The target is a bacterial protein of the histidine phosphatase family. Its binding site is an exposed strand edge, bordered by hydrophobic side chains, acidic loops and helices bearing positive charges.

Target sequence: MDVRPVLSSAADSARDWILMKTIFLLRHAKSSWDDTSRDDHDRPLNQRGERAAALVGRFLQQEGLIPDLILCSSAKRTRETLTLVQAVLGDDHPALIEPDLYLAAADVLFDRLRKVGEDAASVMLIGHNPGLEDLATTLIAPKATALEDKLAAKFPTGGLAVIRLPGTRWRDLKRRSGSLELFVVPRDLV

The starting design is a 64-residue minibinder: MKKYELEIRDKNDPSRILARGKAKLPDFLKPGSEVTIVHNGKEYSVIAPDPEKTDTVIGYLKDN

Predicted starting complex, target first:
Amino acid sequence: MDVRPVLSSAADSARDWILMKTIFLLRHAKSSWDDTSRDDHDRPLNQRGERAAALVGRFLQQEGLIPDLILCSSAKRTRETLTLVQAVLGDDHPALIEPDLYLAAADVLFDRLRKVGEDAASVMLIGHNPGLEDLATTLIAPKATALEDKLAAKFPTGGLAVIRLPGTRWRDLKRRSGSLELFVVPRDLV
Amino acid sequence: MKKYELEIRDKNDPSRILARGKAKLPDFLKPGSEVTIVHNGKEYSVIAPDPEKTDTVIGYLKDN
């Protein structure tokens, strides 16, 4: 018989309170279409996107929302978003460029999160839609909140979702178990 | 996360150390693999260290 679904002691309850994982989903900022000869992977941010990425970085710093680890797609637009965000946040956290995150589907992203080491309580993914939007749906236990409605309507470039999940280990991460704590878009940050 | 002494070396002369710093790296990296990190706004290609064998990571500045 498994008695784990209902916590029966104060120690178990305290463990649940302090053993949360936090996932930041950041969609790259607005990119340029000025040079149609350039491969998609190499499309840079445009000026509006550069300003939006800097705004997101300032918001993260101001709110004390600092990830322990950043995993970033290899696309130029995600790498440029990372650079602009990191210019504000500093670089005491590891930030890795991973080619497998480029246009990755939600299942690939979810599996990657389950391989994060236990010395990080929070991870930011900088990536692309539809993978990021689908991943948010995969992670969130639906509660029909206004934030969930906003995210479902549009997860735009430069959008930032913060999702918290119960769990002791990344490898035990469960689908549909998290809560959407924050969802902001660059228009909100002007 | 383990802190390493980061040695930035010249990719054209790998025996030459151009700069030193510190970098945190997660433990999931496969030792010996080439990994791209972003540190202080710059991209480096590093050889993932074995955390049980060394406190030093070797990196090369990437030309972007």

All structures and binding changes here come from computational assessment of predicted interfaces, not from measurement.

At the start, binder Thr36 and Val38 pair backbone to backbone with target Ile97 and Ala95. Every mutation is made in the binder, on the current lead; residues numbered above 64 belong to the target.

Binder Ala23, on the second strand, has no lasting target contact. Does p.Ala23Arg render the binder less effective?

Prediction: No, far more effective, and this becomes the current lead. Arg23 forms a salt bridge with target Asp91 and hydrogen-bonds to the backbone of Asp91 and His93. Its long, positive side chain probably suits this acidic loop, outweighing contacts lost by binder Met1 and Lys24.

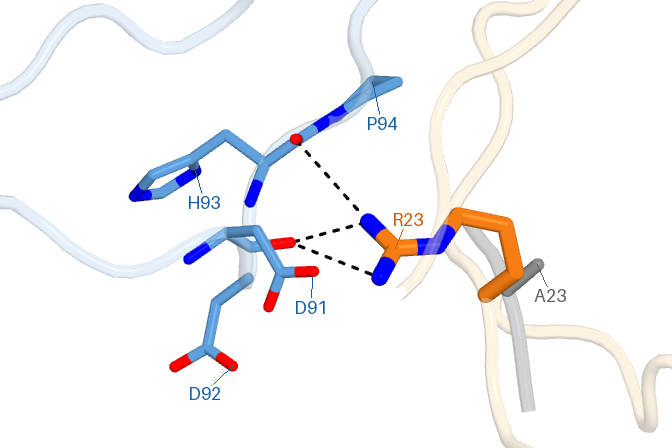
The p.Ala23Arg site, with the old side chain gray, the new one orange, and target Asp91, Asp92, His93 and Pro94 blue. Here and below, any dashes link polar atoms that lie close in one sampled model; the text goes by what most predictions agree on, which may be fewer bonds.

Binder loop residue Phe28 rests against target Leu69, Leu96, Arg112 and Val116. Is p.Phe28Tyr expected to enhance or reduce affinity?

Prediction: Expected to reduce it greatly. The binder cannot be placed reliably, so a poor fit for the added hydroxyl is only a guess.

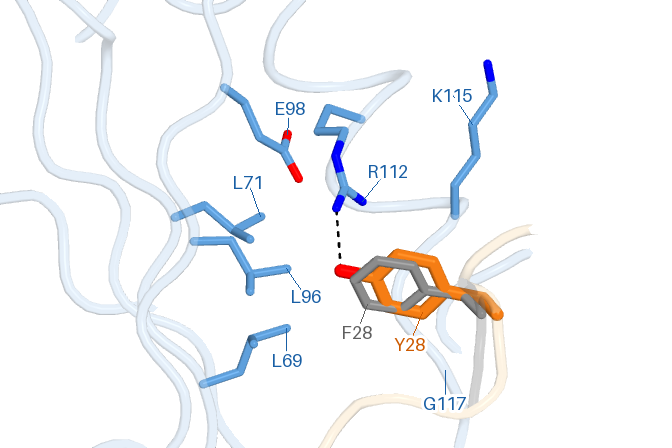
The p.Phe28Tyr site with target Leu69, Leu96 and Arg112.

Binder Arg23 holds target Asp91 and His93, Leu25 grazes Asp119, and Asp27 lies against Asp119 despite their like charges. Would p.Arg23Lys + p.Leu25Ile + p.Asp27Leu make a stronger or weaker candidate?

Prediction: Much weaker, it seems. Lys23 keeps Asp91 but loses His93, Ile25 finds no steady partner, and Leu27 retains the backbone bond to Asp119. Binder Phe28 and Ile37 also slip off Leu96. These losses may matter, but no single mutation can be blamed.

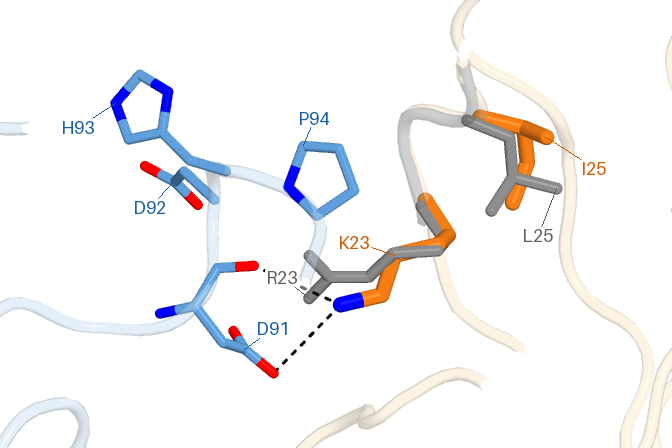
Mutations p.Arg23Lys + p.Leu25Ile with target Asp91 through Pro94.

Binder loop residue Asn40 hydrogen-bonds to target Asp91 through its backbone. Tighter or looser binding after p.Asn40Gly?

Prediction: Neither, really, so the current lead stays. Glycine makes the same bond, suggesting the side chain is dispensable. Binder His39 gains a hydrogen bond to Asp91 as Arg23 loses its salt bridge.

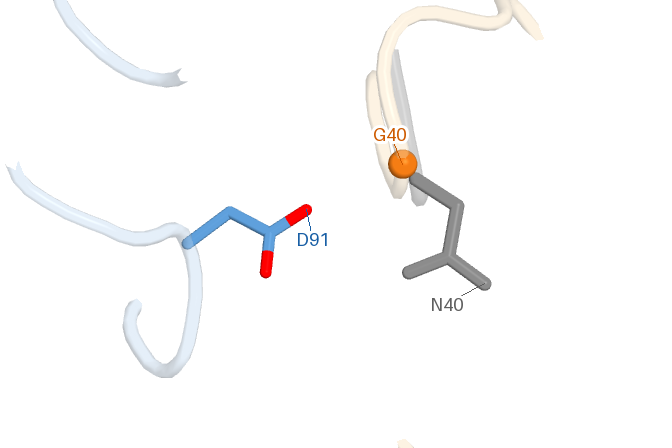
The p.Asn40Gly site beside target Asp91.

Binder Glu43, on the fourth strand, forms a salt bridge with target Arg79. Is p.Glu43Leu better, worse, or the same as the current lead?

Prediction: About the same, and it is not kept. Leucine lies against Arg79 and Ile97, so nonpolar packing may compensate for the lost charge pair.

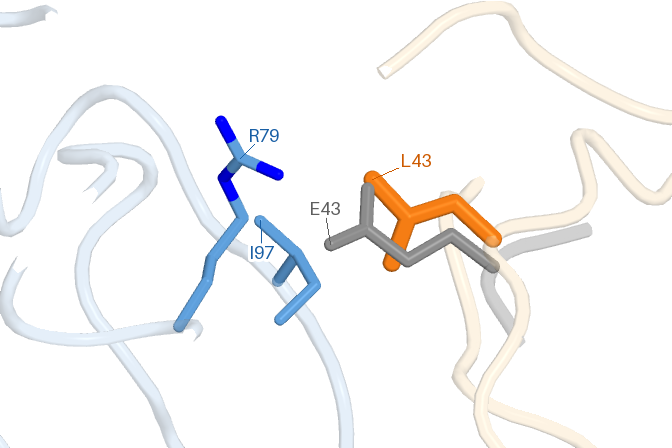
The p.Glu43Leu site with target Arg79 and Ile97.

Return to binder Phe28, nestled among target Leu69, Leu96, Arg112 and Val116. Assume p.Phe28Pro is introduced. Is binding predicted to drop?

Prediction: Yes, predicted to drop sharply. No dependable bound arrangement emerges. Proline may distort the loop or lack the reach this position needs.

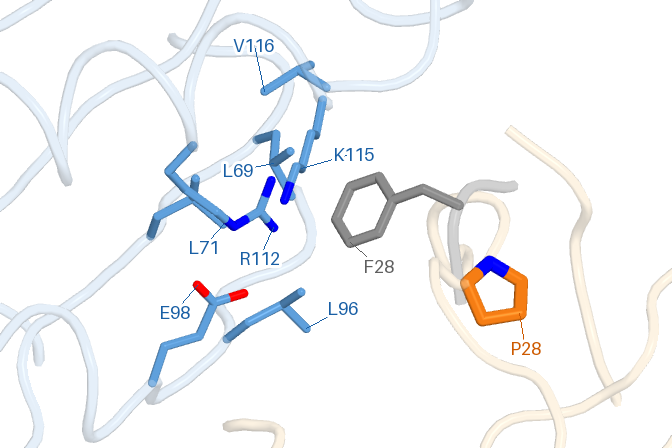
The p.Phe28Pro site with target Leu69, Leu96, Arg112 and Val116.

Binder Asp27 bonds through its backbone to target Asp119, bringing negative charges close. Does p.Asp27Lys render the binder less effective?

Prediction: Yes, far less effective. Opposite charges look attractive on paper, but the modelled complex is too uncertain for contacts to explain the result.

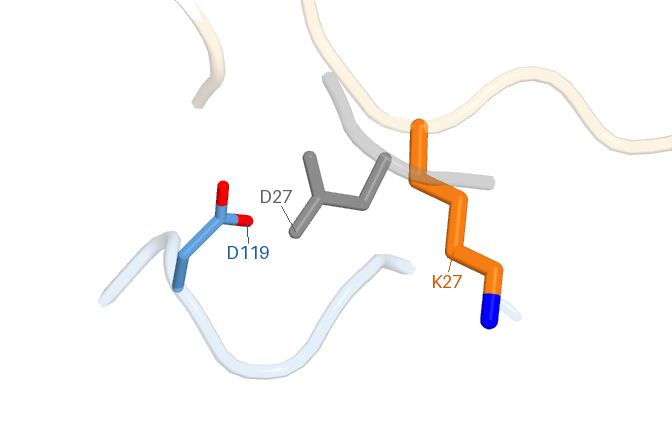
The p.Asp27Lys site beside target Asp119.

Binder Ile37, on the third strand, presses against target Leu96. Is p.Ile37Phe expected to be affinity-enhancing or affinity-reducing?

Prediction: Expected to be strongly reducing. The ring only brushes Ala95 and Leu96, and binder Arg23 loses its hold on Asp91 and His93. The extra bulk may shift how the binder sits.

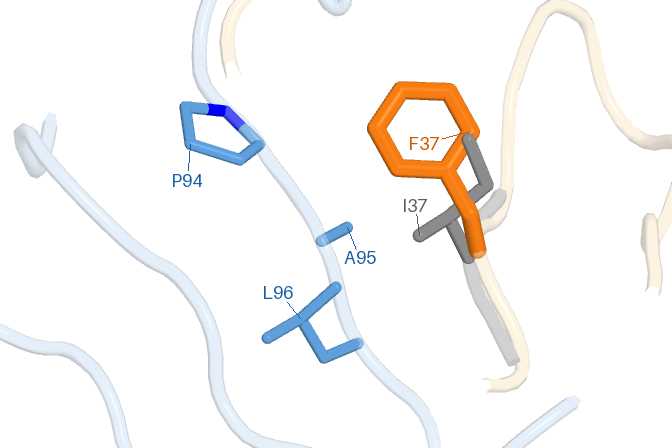
The p.Ile37Phe site with target Pro94, Ala95 and Leu96.

Binder Phe28 occupies the patch around target Leu96, Val38 touches Ala95 and Ile97, and Glu43 pairs with Arg79. Would p.Phe28Tyr + p.Val38Ala + p.Glu43Leu be a stronger or weaker candidate?

Prediction: Far weaker, it seems. Tyr28 hydrogen-bonds to Arg112 but leaves Leu69 and Leu96. Ala38 keeps its backbone pairing with less packing, and Leu43 meets Arg79 and Ile97. Tyrosine, very unfavorable alone, could account for the drop.

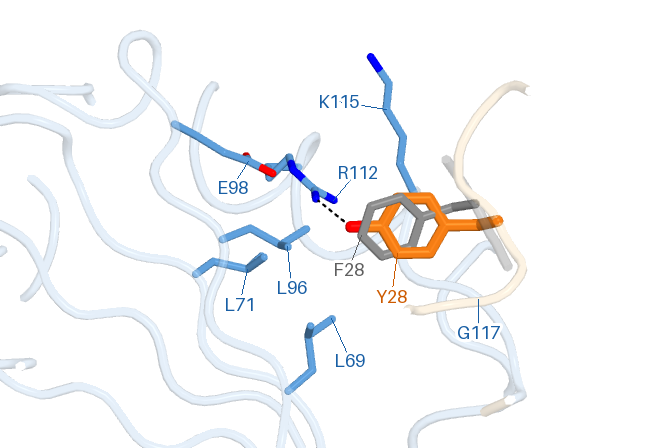
This design's p.Phe28Tyr site with target Leu96, Arg112 and Gly117.

Binder Gly21, on the second strand, has no steady partner, while the backbones of Asp27 and Asn40 bond to target Asp119 and Asp91, respectively. Tighter or looser binding after p.Gly21Ser + p.Asp27Ser + p.Asn40Gly?

Prediction: Tighter, and all three enter the current lead. Ser21 remains unengaged, Gly40 keeps its bond, and Ser27 adds a side-chain hydrogen bond to Asp119. Trading repulsion for that bond plausibly helps, though its effect is not isolated. Meanwhile, binder Pro26 gains Leu69, and Phe28 retains only Leu96.

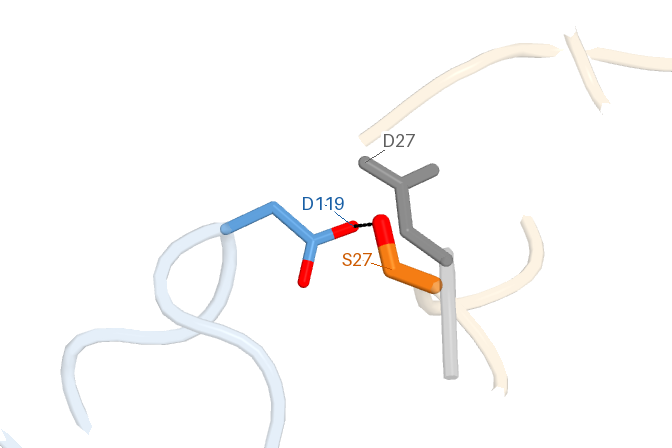
The p.Asp27Ser site beside target Asp119.

Binder Val38 pairs with the backbone of target Ala95 and leans on Ala95 and Ile97. Is p.Val38Thr better, worse, or the same as the current lead?

Prediction: Much the same, so valine stays. Similarly shaped threonine preserves those contacts and hydrogen-bonds to Gln86, perhaps offset by binder Ile37 easing off Leu96.

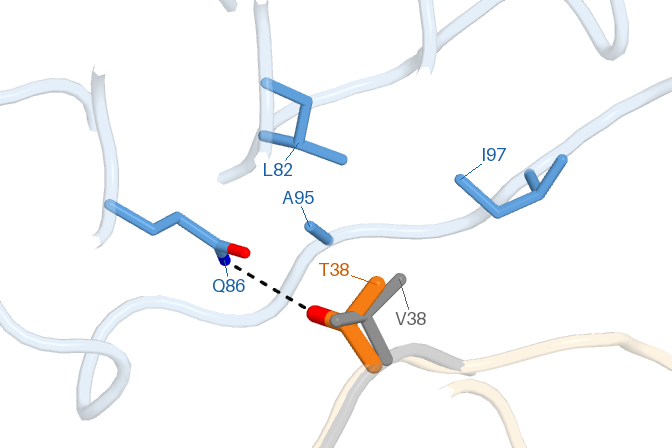
The p.Val38Thr site with target Leu82, Gln86, Ala95 and Ile97.

Binder Phe28 now rests on target Leu96 alone. Assume p.Phe28Glu is introduced. Is binding predicted to drop?

Prediction: No, it's predicted to rise greatly, making this the current lead. Glu28 forms a salt bridge with Arg112, touches Val116 and hydrogen-bonds to the Gly117 backbone. Binder Arg23 and Lys24 also engage Asp92. Unlike tyrosine or proline, glutamate complements Arg112's charge, apparently outweighing repulsion from nearby Glu98.

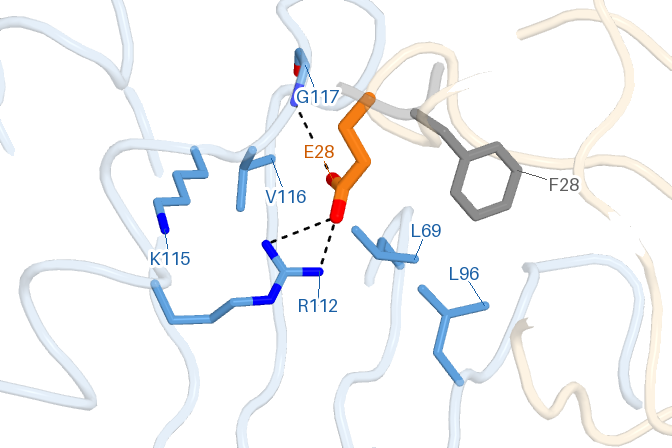
The p.Phe28Glu site with target Arg112, Val116 and Gly117.

Binder loop residue Pro26 sits against target Leu69 and Pro94. Does p.Pro26Leu render the binder less effective?

Prediction: Yes, much less effective. No trustworthy placement is found. Proline's rigidity may be needed to present the neighboring loop residues to the target.

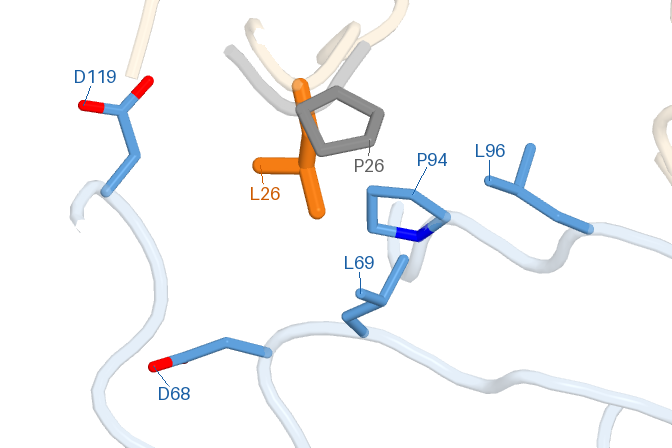
The p.Pro26Leu site with target Leu69 and Pro94.

Binder Leu29 and Ile37 only skim target Leu96, while Gly40 bonds to Asp91. Is p.Leu29Lys + p.Ile37Val + p.Gly40Gln expected to enhance or reduce affinity?

Prediction: Expected to reduce it. Lys29 gains a salt bridge with Glu98 but approaches positive Arg112, while Val37 and Gln40 contact the target much as before. Repulsion may contribute, as may binder Arg23's lost bond to Asp92, but the mutations' effects cannot be separated.

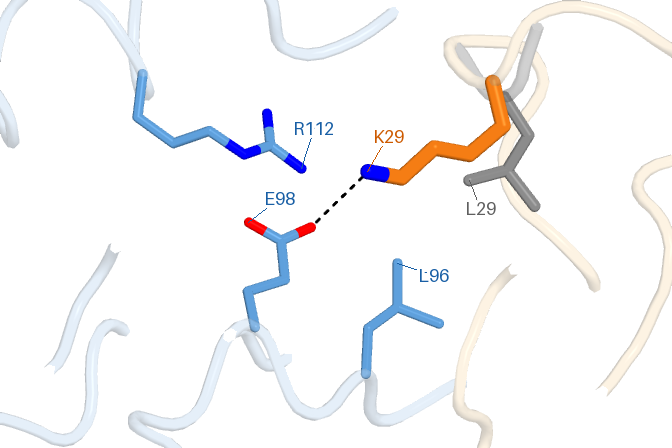
The p.Leu29Lys site with target Leu96, Glu98 and Arg112.

Binder Ser27 hydrogen-bonds to target Asp119 through both backbone and side chain. Would p.Ser27Glu make a stronger or weaker candidate?

Prediction: Neither; it seems equivalent, and serine stays. Glu27 reaches the backbone of Glu118 and Asp119 with hydrogen bonds, which may balance the renewed charge repulsion.

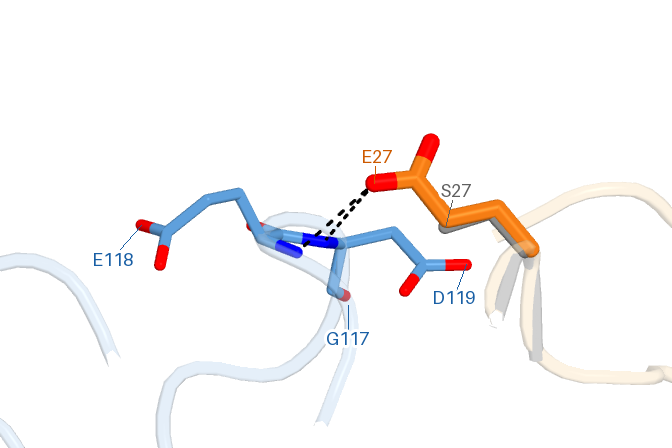
The p.Ser27Glu site with target Gly117, Glu118 and Asp119.

Binder Thr36 lies against target Ile97, their backbones paired. Tighter or looser binding after p.Thr36Phe?

Prediction: Looser. Phe36 preserves these interactions, but binder Glu43 loses contact with Ile97, possibly crowded out by the ring.

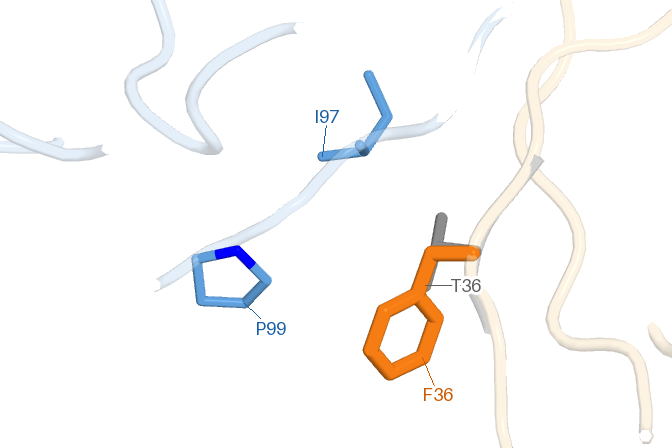
The p.Thr36Phe site with target Ile97 and Pro99.

The best design overall carries p.Gly21Ser + p.Ala23Arg + p.Asp27Ser + p.Phe28Glu + p.Asn40Gly. It is predicted to bind far better than the start, with a confidently modelled interface.

Final sequence: MKKYELEIRDKNDPSRILARSKRKLPSELKPGSEVTIVHGGKEYSVIAPDPEKTDTVIGYLKDN

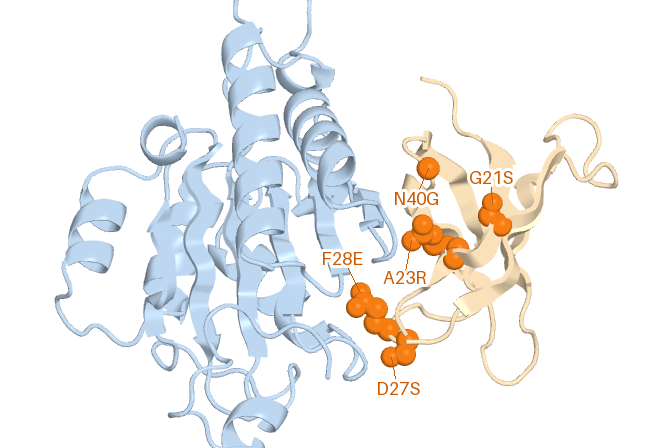
The final complex, with the target pale blue, the binder pale orange and side chains that differ from the start as orange spheres.

What, then, does this target want? The predictions favor a binder strand paired with target Ala95 and Ile97, carrying compact, branched side chains at positions 36 to 38. Around it, they favor complementary charges that also bond to target backbone: Arg23 at the Asp91 loop and, at least alongside Ser27, Glu28 at Arg112. Binder position 26 is best left as proline, while 27 accepts serine or glutamate, 40 asparagine or glycine, and 43 glutamate or leucine. The predictions disfavor phenylalanine at 36 or 37, leucine at 26, lysine at 27, and tyrosine or proline at 28.